Mutational analysis of a minibinder against a Bacteroidota stress responsive protein

Target, a stress responsive protein from Bacteroidota: MVKHIVMFKLKAEAKNDAPARAKKELESMVGVAPSLRSMEVGIDFAHDNPSADLVLTSTFDDREGLAAYAVHPVHLAFLEWFKPLITIRSVVDYEY

Starting binder: LRHMSDDEAAEEIAAAARRHPMYARPIMRAAAEHFGVPPPSRVPGMSIDEFRDEVRRALRSGKRRRIIHYMELAMDAVENGDTV

This is the structural model for those sequences.
Amino acid sequence: MVKHIVMFKLKAEAKNDAPARAKKELESMVGVAPSLRSMEVGIDFAHDNPSADLVLTSTFDDREGLAAYAVHPVHLAFLEWFKPLITIRSVVDYEY
Amino acid sequence: LRHMSDDEAAEEIAAAARRHPMYARPIMRAAAEHFGVPPPSRVPGMSIDEFRDEVRRALRSGKRRRIIHYMELAMDAVENGDTV
Repeated sequence: MVKHIVMFKLKAEAKNDAPARAKKELESMVGVAPSLRSMEVGIDFAHDNPSADLVLTSTFDDREGLAAYAVHPVHLAFLEWFKPLITIRSVVDYEY
Repeated sequence: LRHMSDDEAAEEIAAAARRHPMYARPIMRAAAEHFGVPPPSRVPGMSIDEFRDEVRRALRSGKRRRIIHYMELAMDAVENGDTV
């Protein structure tokens, strides 16, 4: 199995509203992007100096499944909206 | 891609698929599913050169705007590692 985990810091003007929309849209992709097995979005509550604004945890059967998700139209549509809002993005991809 | 001729755009799409072979098959499948280019039944075993030829034909047939928009987004995401 493959796990794809991404943490985001967002632009100040996006922090209030964008996380809730991102959670809804990302989690709704399960059953739409066929290779996406699960998606969980967490929104930070601590707001401390080291805190990001949100994290996604997603799962795939293999690396090919992750590649298929990456170029899937539903993911690319979300990315087109979300990418301009990101200030910092950190990613870990691992097999388990 | 949107400022290229149809022939130039098809060649650039093929070149990008060759640079990123892990994404070539997924891109073909997405194009087949969402644009019918190629027909989904032709994707298994299709070469990058055959895909280029199908894309070139489709660009000439009036599907250009949708295909180019998708390919620009996919290639940009792949080149920059922007998967969310």

Nothing was measured experimentally; all structures and effects on binding are computed predictions.

Trial 1. The starting binder, the first baseline, received A74→Q + V84→E. A74 had touched target V71, and the terminal V84 target F8, F78 and L79. Predicted binding was far weaker. Q74 added a hydrogen bond to the target V71 backbone and E84 a salt bridge to target R89, while binder I27 lost V71. Placing polar groups against hydrophobic surfaces may have cost more than the new bonds returned.

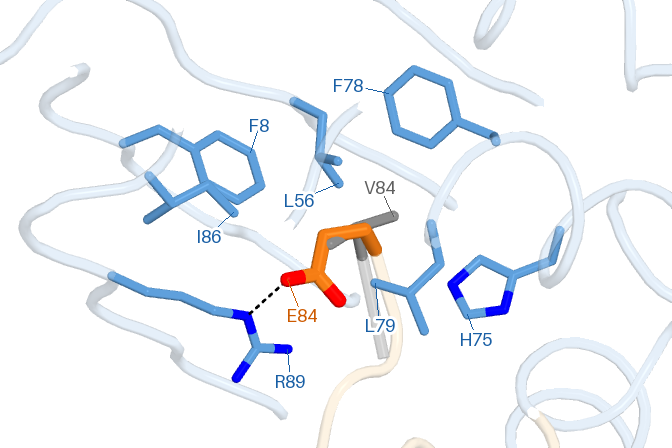
V84→E near target F8, F78, L79 and R89, with the old side chain gray, the new one orange and target residues blue. Throughout, dashed lines are the polar contacts of just the one model drawn; the text goes by what most predictions agree on, which may be fewer bonds.

Trial 2. D76→H replaced a helix 4 aspartate that formed a salt bridge with target K83. With this mutation, the binder was expected to bind worse. H76 only grazed K83, and binder T83 lost its backbone hydrogen bond to target H4. A mostly neutral histidine was probably a poorer partner for lysine.

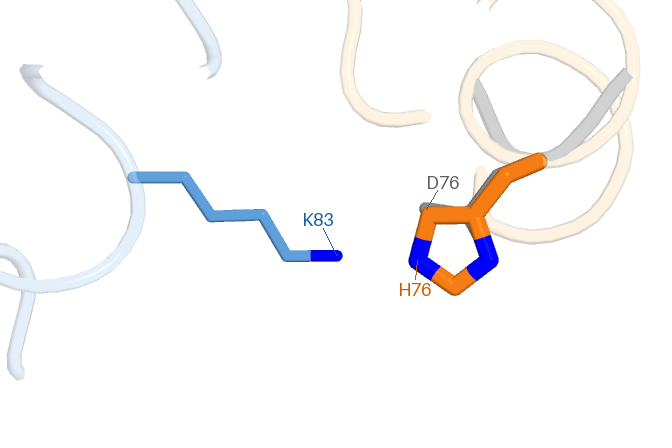
D76→H beside target K83.

Trial 3. L73→R changed a helix 4 leucine lying against target L76 and E80. In the model, it appeared roughly neutral. R73 kept the L76 contact, hydrogen-bonded to that residue's backbone and paired with E80, but binder D76 lost its bridge to target K83. The gains and loss may have cancelled.

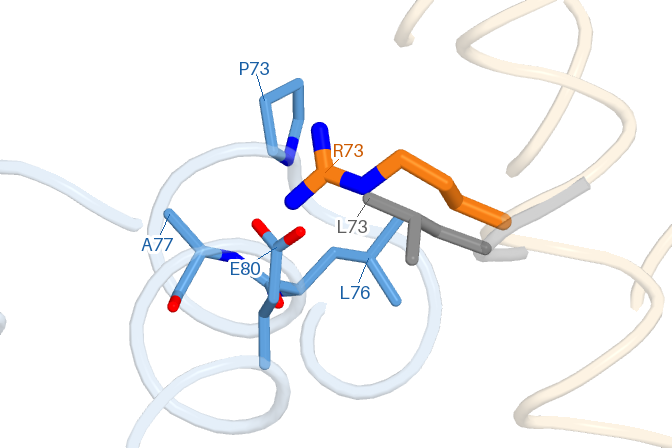
L73→R with target P73, L76, A77 and E80.

Trial 4. Y23→A + P26→D altered helix 2, where both original residues touched target A67 and P26 also touched A68. The binder bearing them was predicted to fall far below the baseline. It could not be placed reliably on the target, so its contacts were unknown. Removing an aromatic ring and adding charge plausibly disrupted this small nonpolar patch.

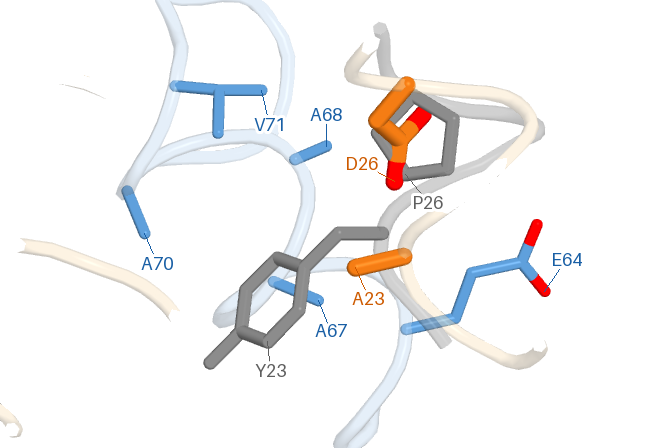
Y23→A + P26→D near target E64, A67, A68 and V71.

Trial 5. I27→N replaced a helix 2 isoleucine resting on target V71. Computed binding deteriorated. N27 still touched V71; elsewhere, binder H69 gained a hydrogen bond to target E80 and binder R29 lost its bridge to target E64. A polar amide likely suited the valine surface less than a hydrocarbon did.

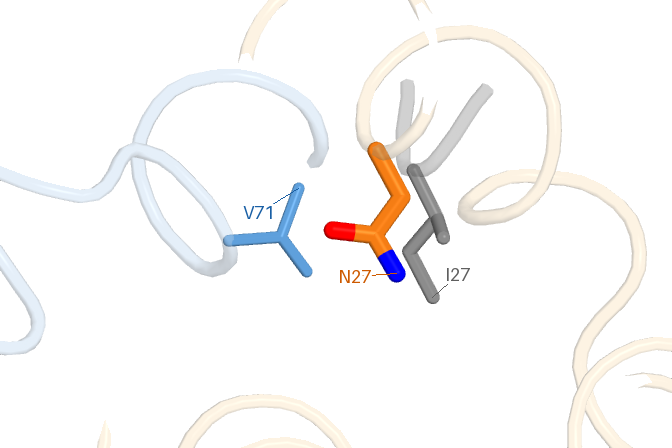
I27→N beside target V71.

Trial 6. Y70→W was evaluated in helix 4, where the tyrosine hydrogen-bonded to the target V71 backbone and touched P73 and L76. Predicted binding was weaker than the baseline's. W70 contacted all three residues but lacked the hydrogen bond, suggesting that a larger ring could not replace this polar contact.

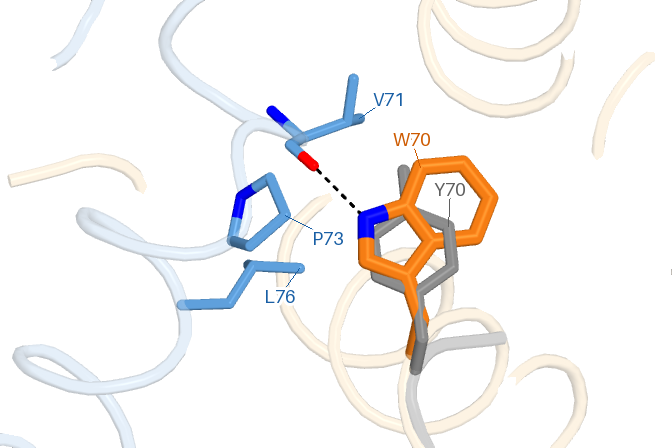
Y70→W with target V71, P73 and L76.

Trial 7. A74→I + N80→L changed two helix 4 residues, the first touching target V71 and the second scarcely reaching target K83. The pair appeared to compromise modelled binding. I74 added target L76 and L80 stayed peripheral, while binder I27 lost V71 and binder T83 its hydrogen bond to target H4. Bulk at position 74 may have displaced neighbouring contacts, although the mutations were not separated.

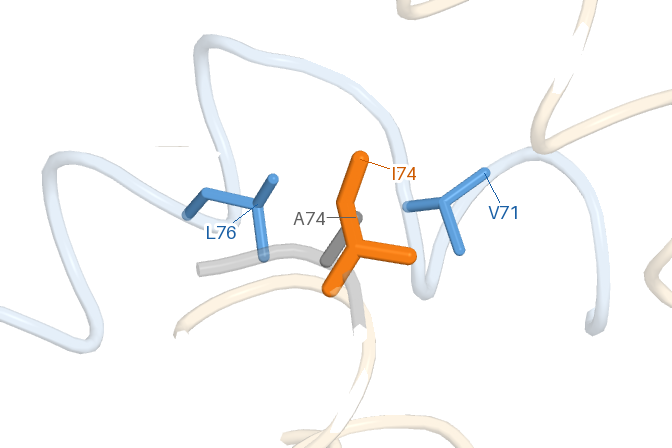
A74→I with target V71 and L76.

Trial 8. R29→Y removed a helix 2 arginine paired with target E64. This binder was predicted to perform like the baseline. Y29 made no persistent target contact. Binder M22 gained target R63, while binder L73 lost target L76 and binder D76 its bridge to target K83. The E64 salt bridge seemed dispensable.

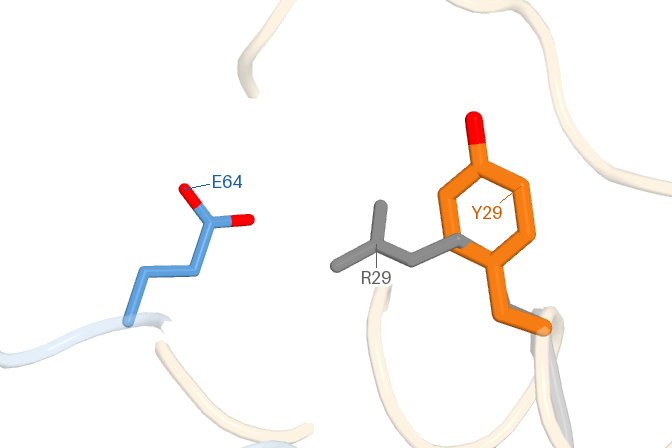
R29→Y beside target E64.

Trial 9. H34→F + V84→W replaced a helix 2 histidine touching target P73 and the valine touching target F8, F78 and L79. Computed binding declined. F34 added target H72, and W84 left F78 while reaching target V6, F82, K83, I86 and R89. Binder T83 no longer packed against target H4 and Y69, so the large ring may have disturbed the terminal loop, though F34 could also have contributed.

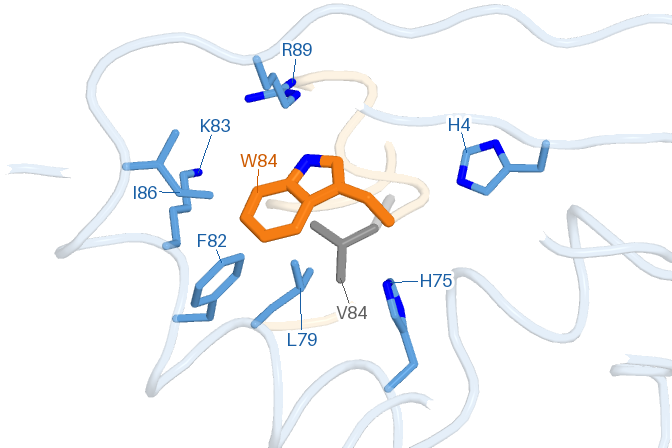
V84→W among target L79, F82, K83, I86 and R89.

Trial 10. V84→A was evaluated alone, shortening the side chain that met target F8, F78 and L79. Predicted binding was stronger, and this design became the baseline. A84 retained the backbone hydrogen bonds to target Y69 and H75 but packed only against F78, and binder R29 lost its bridge to target E64. These contacts did not explain the gain; a smaller residue may have let the backbone settle with less strain.

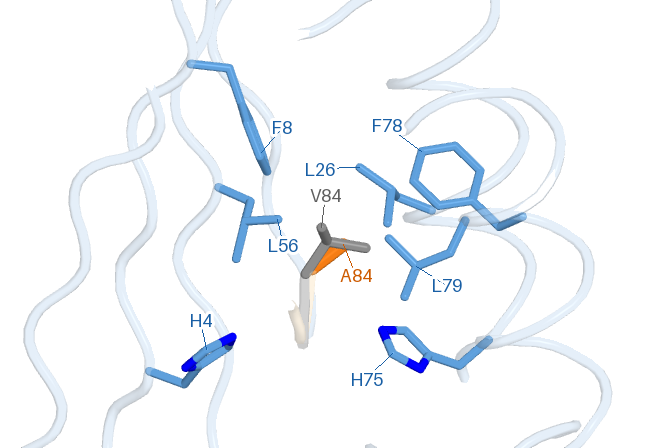
V84→A among target F8, H75, F78 and L79.

Trial 11. H34→Q + T83→V changed the histidine on target P73 and a loop threonine nestled against target H4, Y69, A70 and H75. With both mutations, the binder was expected to bind better, and it became the baseline. Both positions kept their contacts, including backbone hydrogen bonds from residue 83 to target H4 and R89, and binder R29 regained target E64. Exchanging a hydroxyl for a methyl may have suited the ring-lined site, but neither mutation was tested alone.

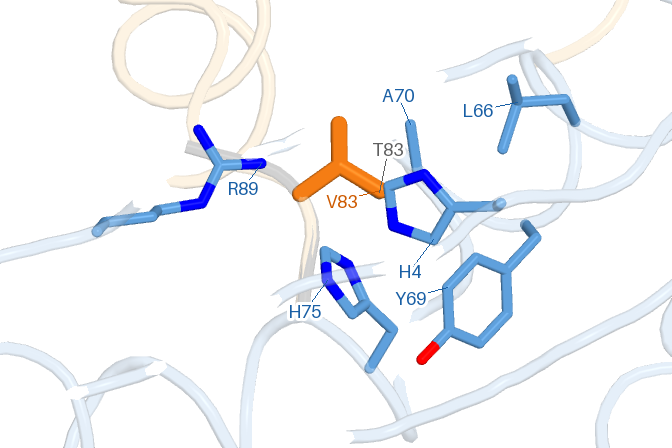
T83→V among target H4, Y69, A70, H75 and R89.

Trial 12. M22→E + A77→V replaced a helix 2 methionine lying on target R63 and A67 and a helix 4 alanine just reaching target A70 and L76. In the model, the pair appeared to weaken binding. V77 packed against both neighbours, but E22 kept only marginal contact with A67, and binder R29 lost its salt bridge. Lost methionine packing, crowding at position 77, or both could have been responsible.

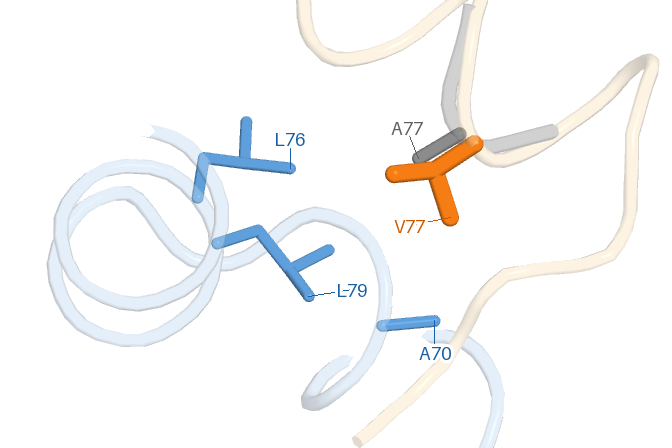
A77→V with target A70, L76 and L79.

Trial 13. A30→S + A74→V changed a helix 2 alanine skimming target V71 and P73 and the helix 4 alanine resting on V71. The resulting binder was predicted to underperform the baseline. Both positions retained their contacts, while binder M22 lost target A67. The local contacts offered no clear explanation.

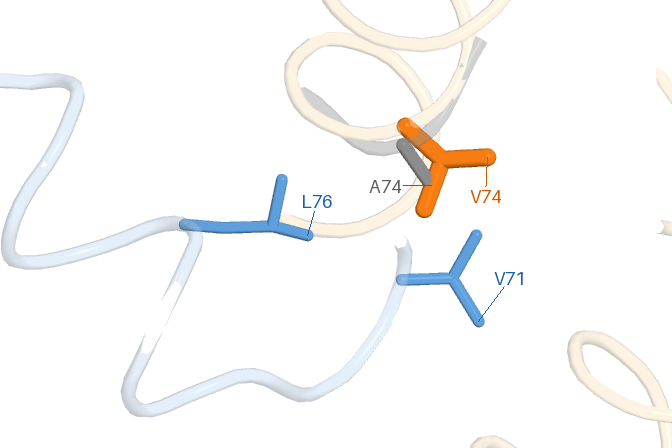
A74→V with target V71 and L76.

Trial 14. P26→V + H69→R replaced the proline on target A67 and A68 and a helix 4 histidine that hardly reached target E80. Computed binding deteriorated sharply. V26 added target V71 and R69 formed a salt bridge with E80, while binder V83 lost target H75. These changes did not readily explain so large a drop; proline's rigidity may have helped position helix 2, but its role was not isolated.

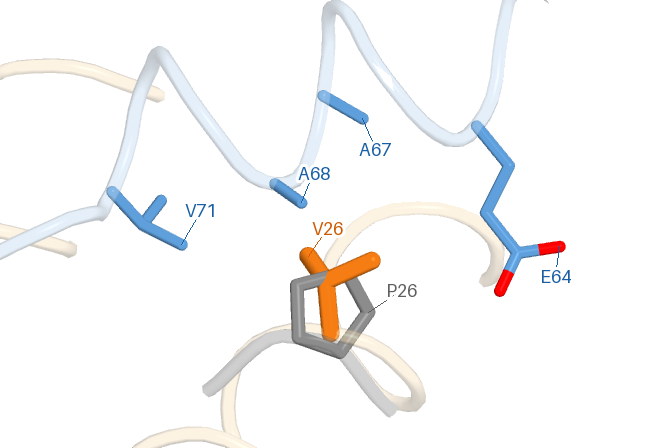
P26→V near target E64, A67, A68 and V71.

Trial 15. A74→L + D82→T was evaluated next. A74 had touched target V71, and loop residue D82 had formed a salt bridge with target K83. Predicted binding was far weaker than the baseline's. L74 added target L76 as binder I27 lost V71, and T82 touched target L79 and K83 without the bridge. Crowding and the missing charge could each have contributed.

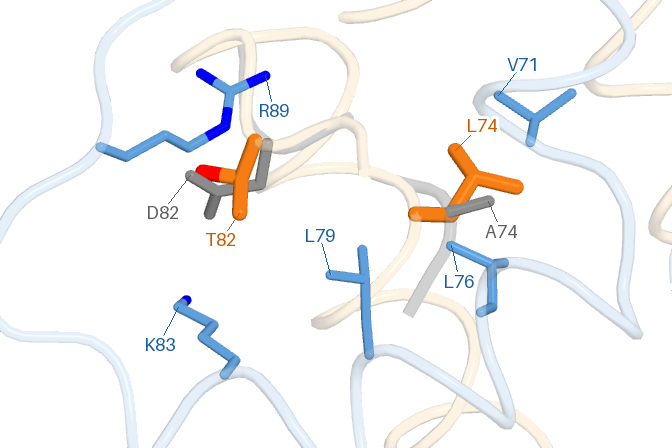
A74→L + D82→T with target V71, L76, L79 and K83.

Trial 16. A74→V alone enlarged the alanine facing target V71. It appeared to compromise modelled binding severely. V74 still touched V71, so lost contacts were not an evident cause. The site probably lacked room for a branched side chain, consistent with the decline in every trial that enlarged this residue. Why the drop was milder alongside A30→S remained unclear.

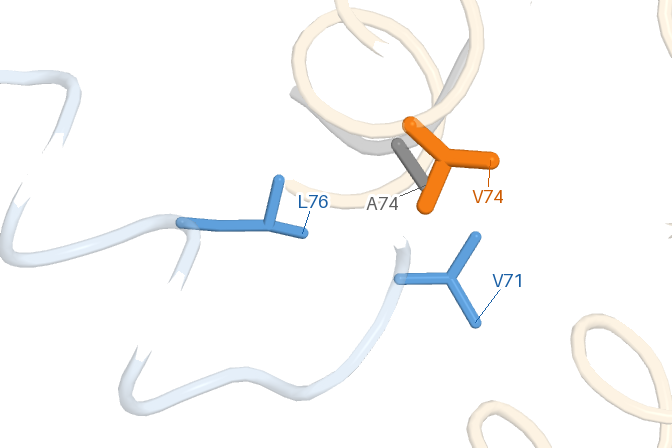
A74→V beside target V71 and L76.

Trial 17. A77→M lengthened the alanine that lightly brushed target A70 and L76. The binder bearing it was predicted to underperform the baseline. M77 packed against target A70, L76 and L79, but binder R29 lost its bridge to target E64 and binder V83 its hydrogen bond to target H4. As may have happened with valine here, added bulk seemed to shift the binder at the expense of other contacts.

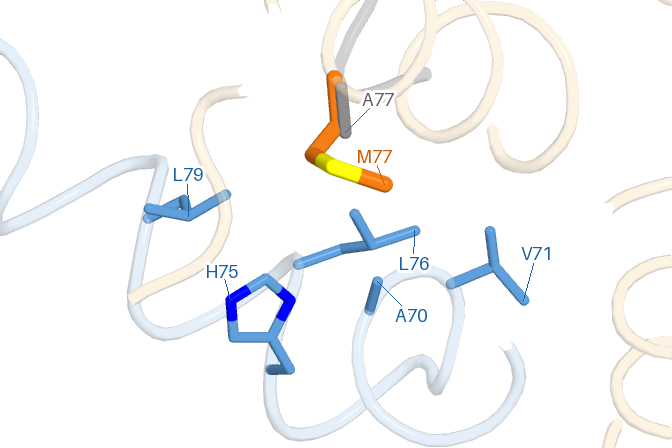
A77→M among target A70, V71, H75, L76 and L79.

The best design came from trial 11 and carried H34→Q + T83→V + V84→A. It was predicted to bind far better than the starting binder, with a confidently modelled interface.

Final binder: LRHMSDDEAAEEIAAAARRHPMYARPIMRAAAEQFGVPPPSRVPGMSIDEFRDEVRRALRSGKRRRIIHYMELAMDAVENGDVA

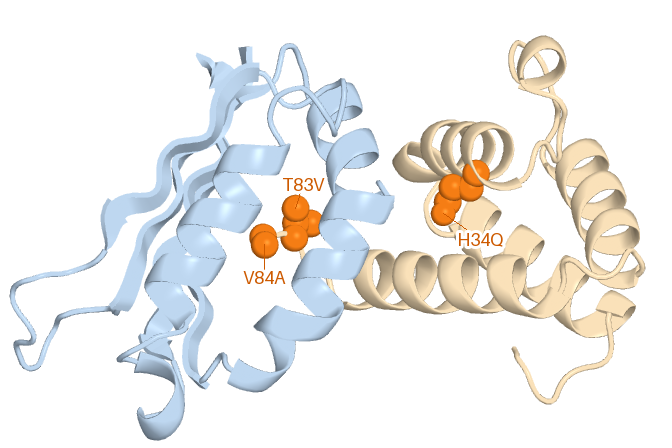
The final complex, with the target pale blue, the binder pale orange and side chains that differ from the start as orange spheres.

The predictions favored a binder that covered the target's helical surface with helices 2 and 4 and anchored its terminal loop through backbone hydrogen bonds, from binder G81 to target R89, V83 to target H4 and R89, and A84 to target Y69 and H75. Alanine was preferred at binder position 84, and valine at 83 together with glutamine at 34. Around target V71, the predictions favored hydrophobic I27, hydrogen-bonding Y70 and a small A74 on the binder. The best design also kept M22, Y23 and P26 on target A67, although these were mutated only in pairs, and acidic D76 and D82 beside target K83. Binder position 29 tolerated tyrosine, and position 73 arginine.

The predictions argued against enlarging binder A74 or A77, or introducing asparagine at 27, tryptophan at 70 or histidine at 76. Designs with a bulky or charged residue at 84 also fared worse, each alongside a second mutation. Extra contacts often accompanied weaker predicted binding, suggesting that close fit mattered more to this target than added surface.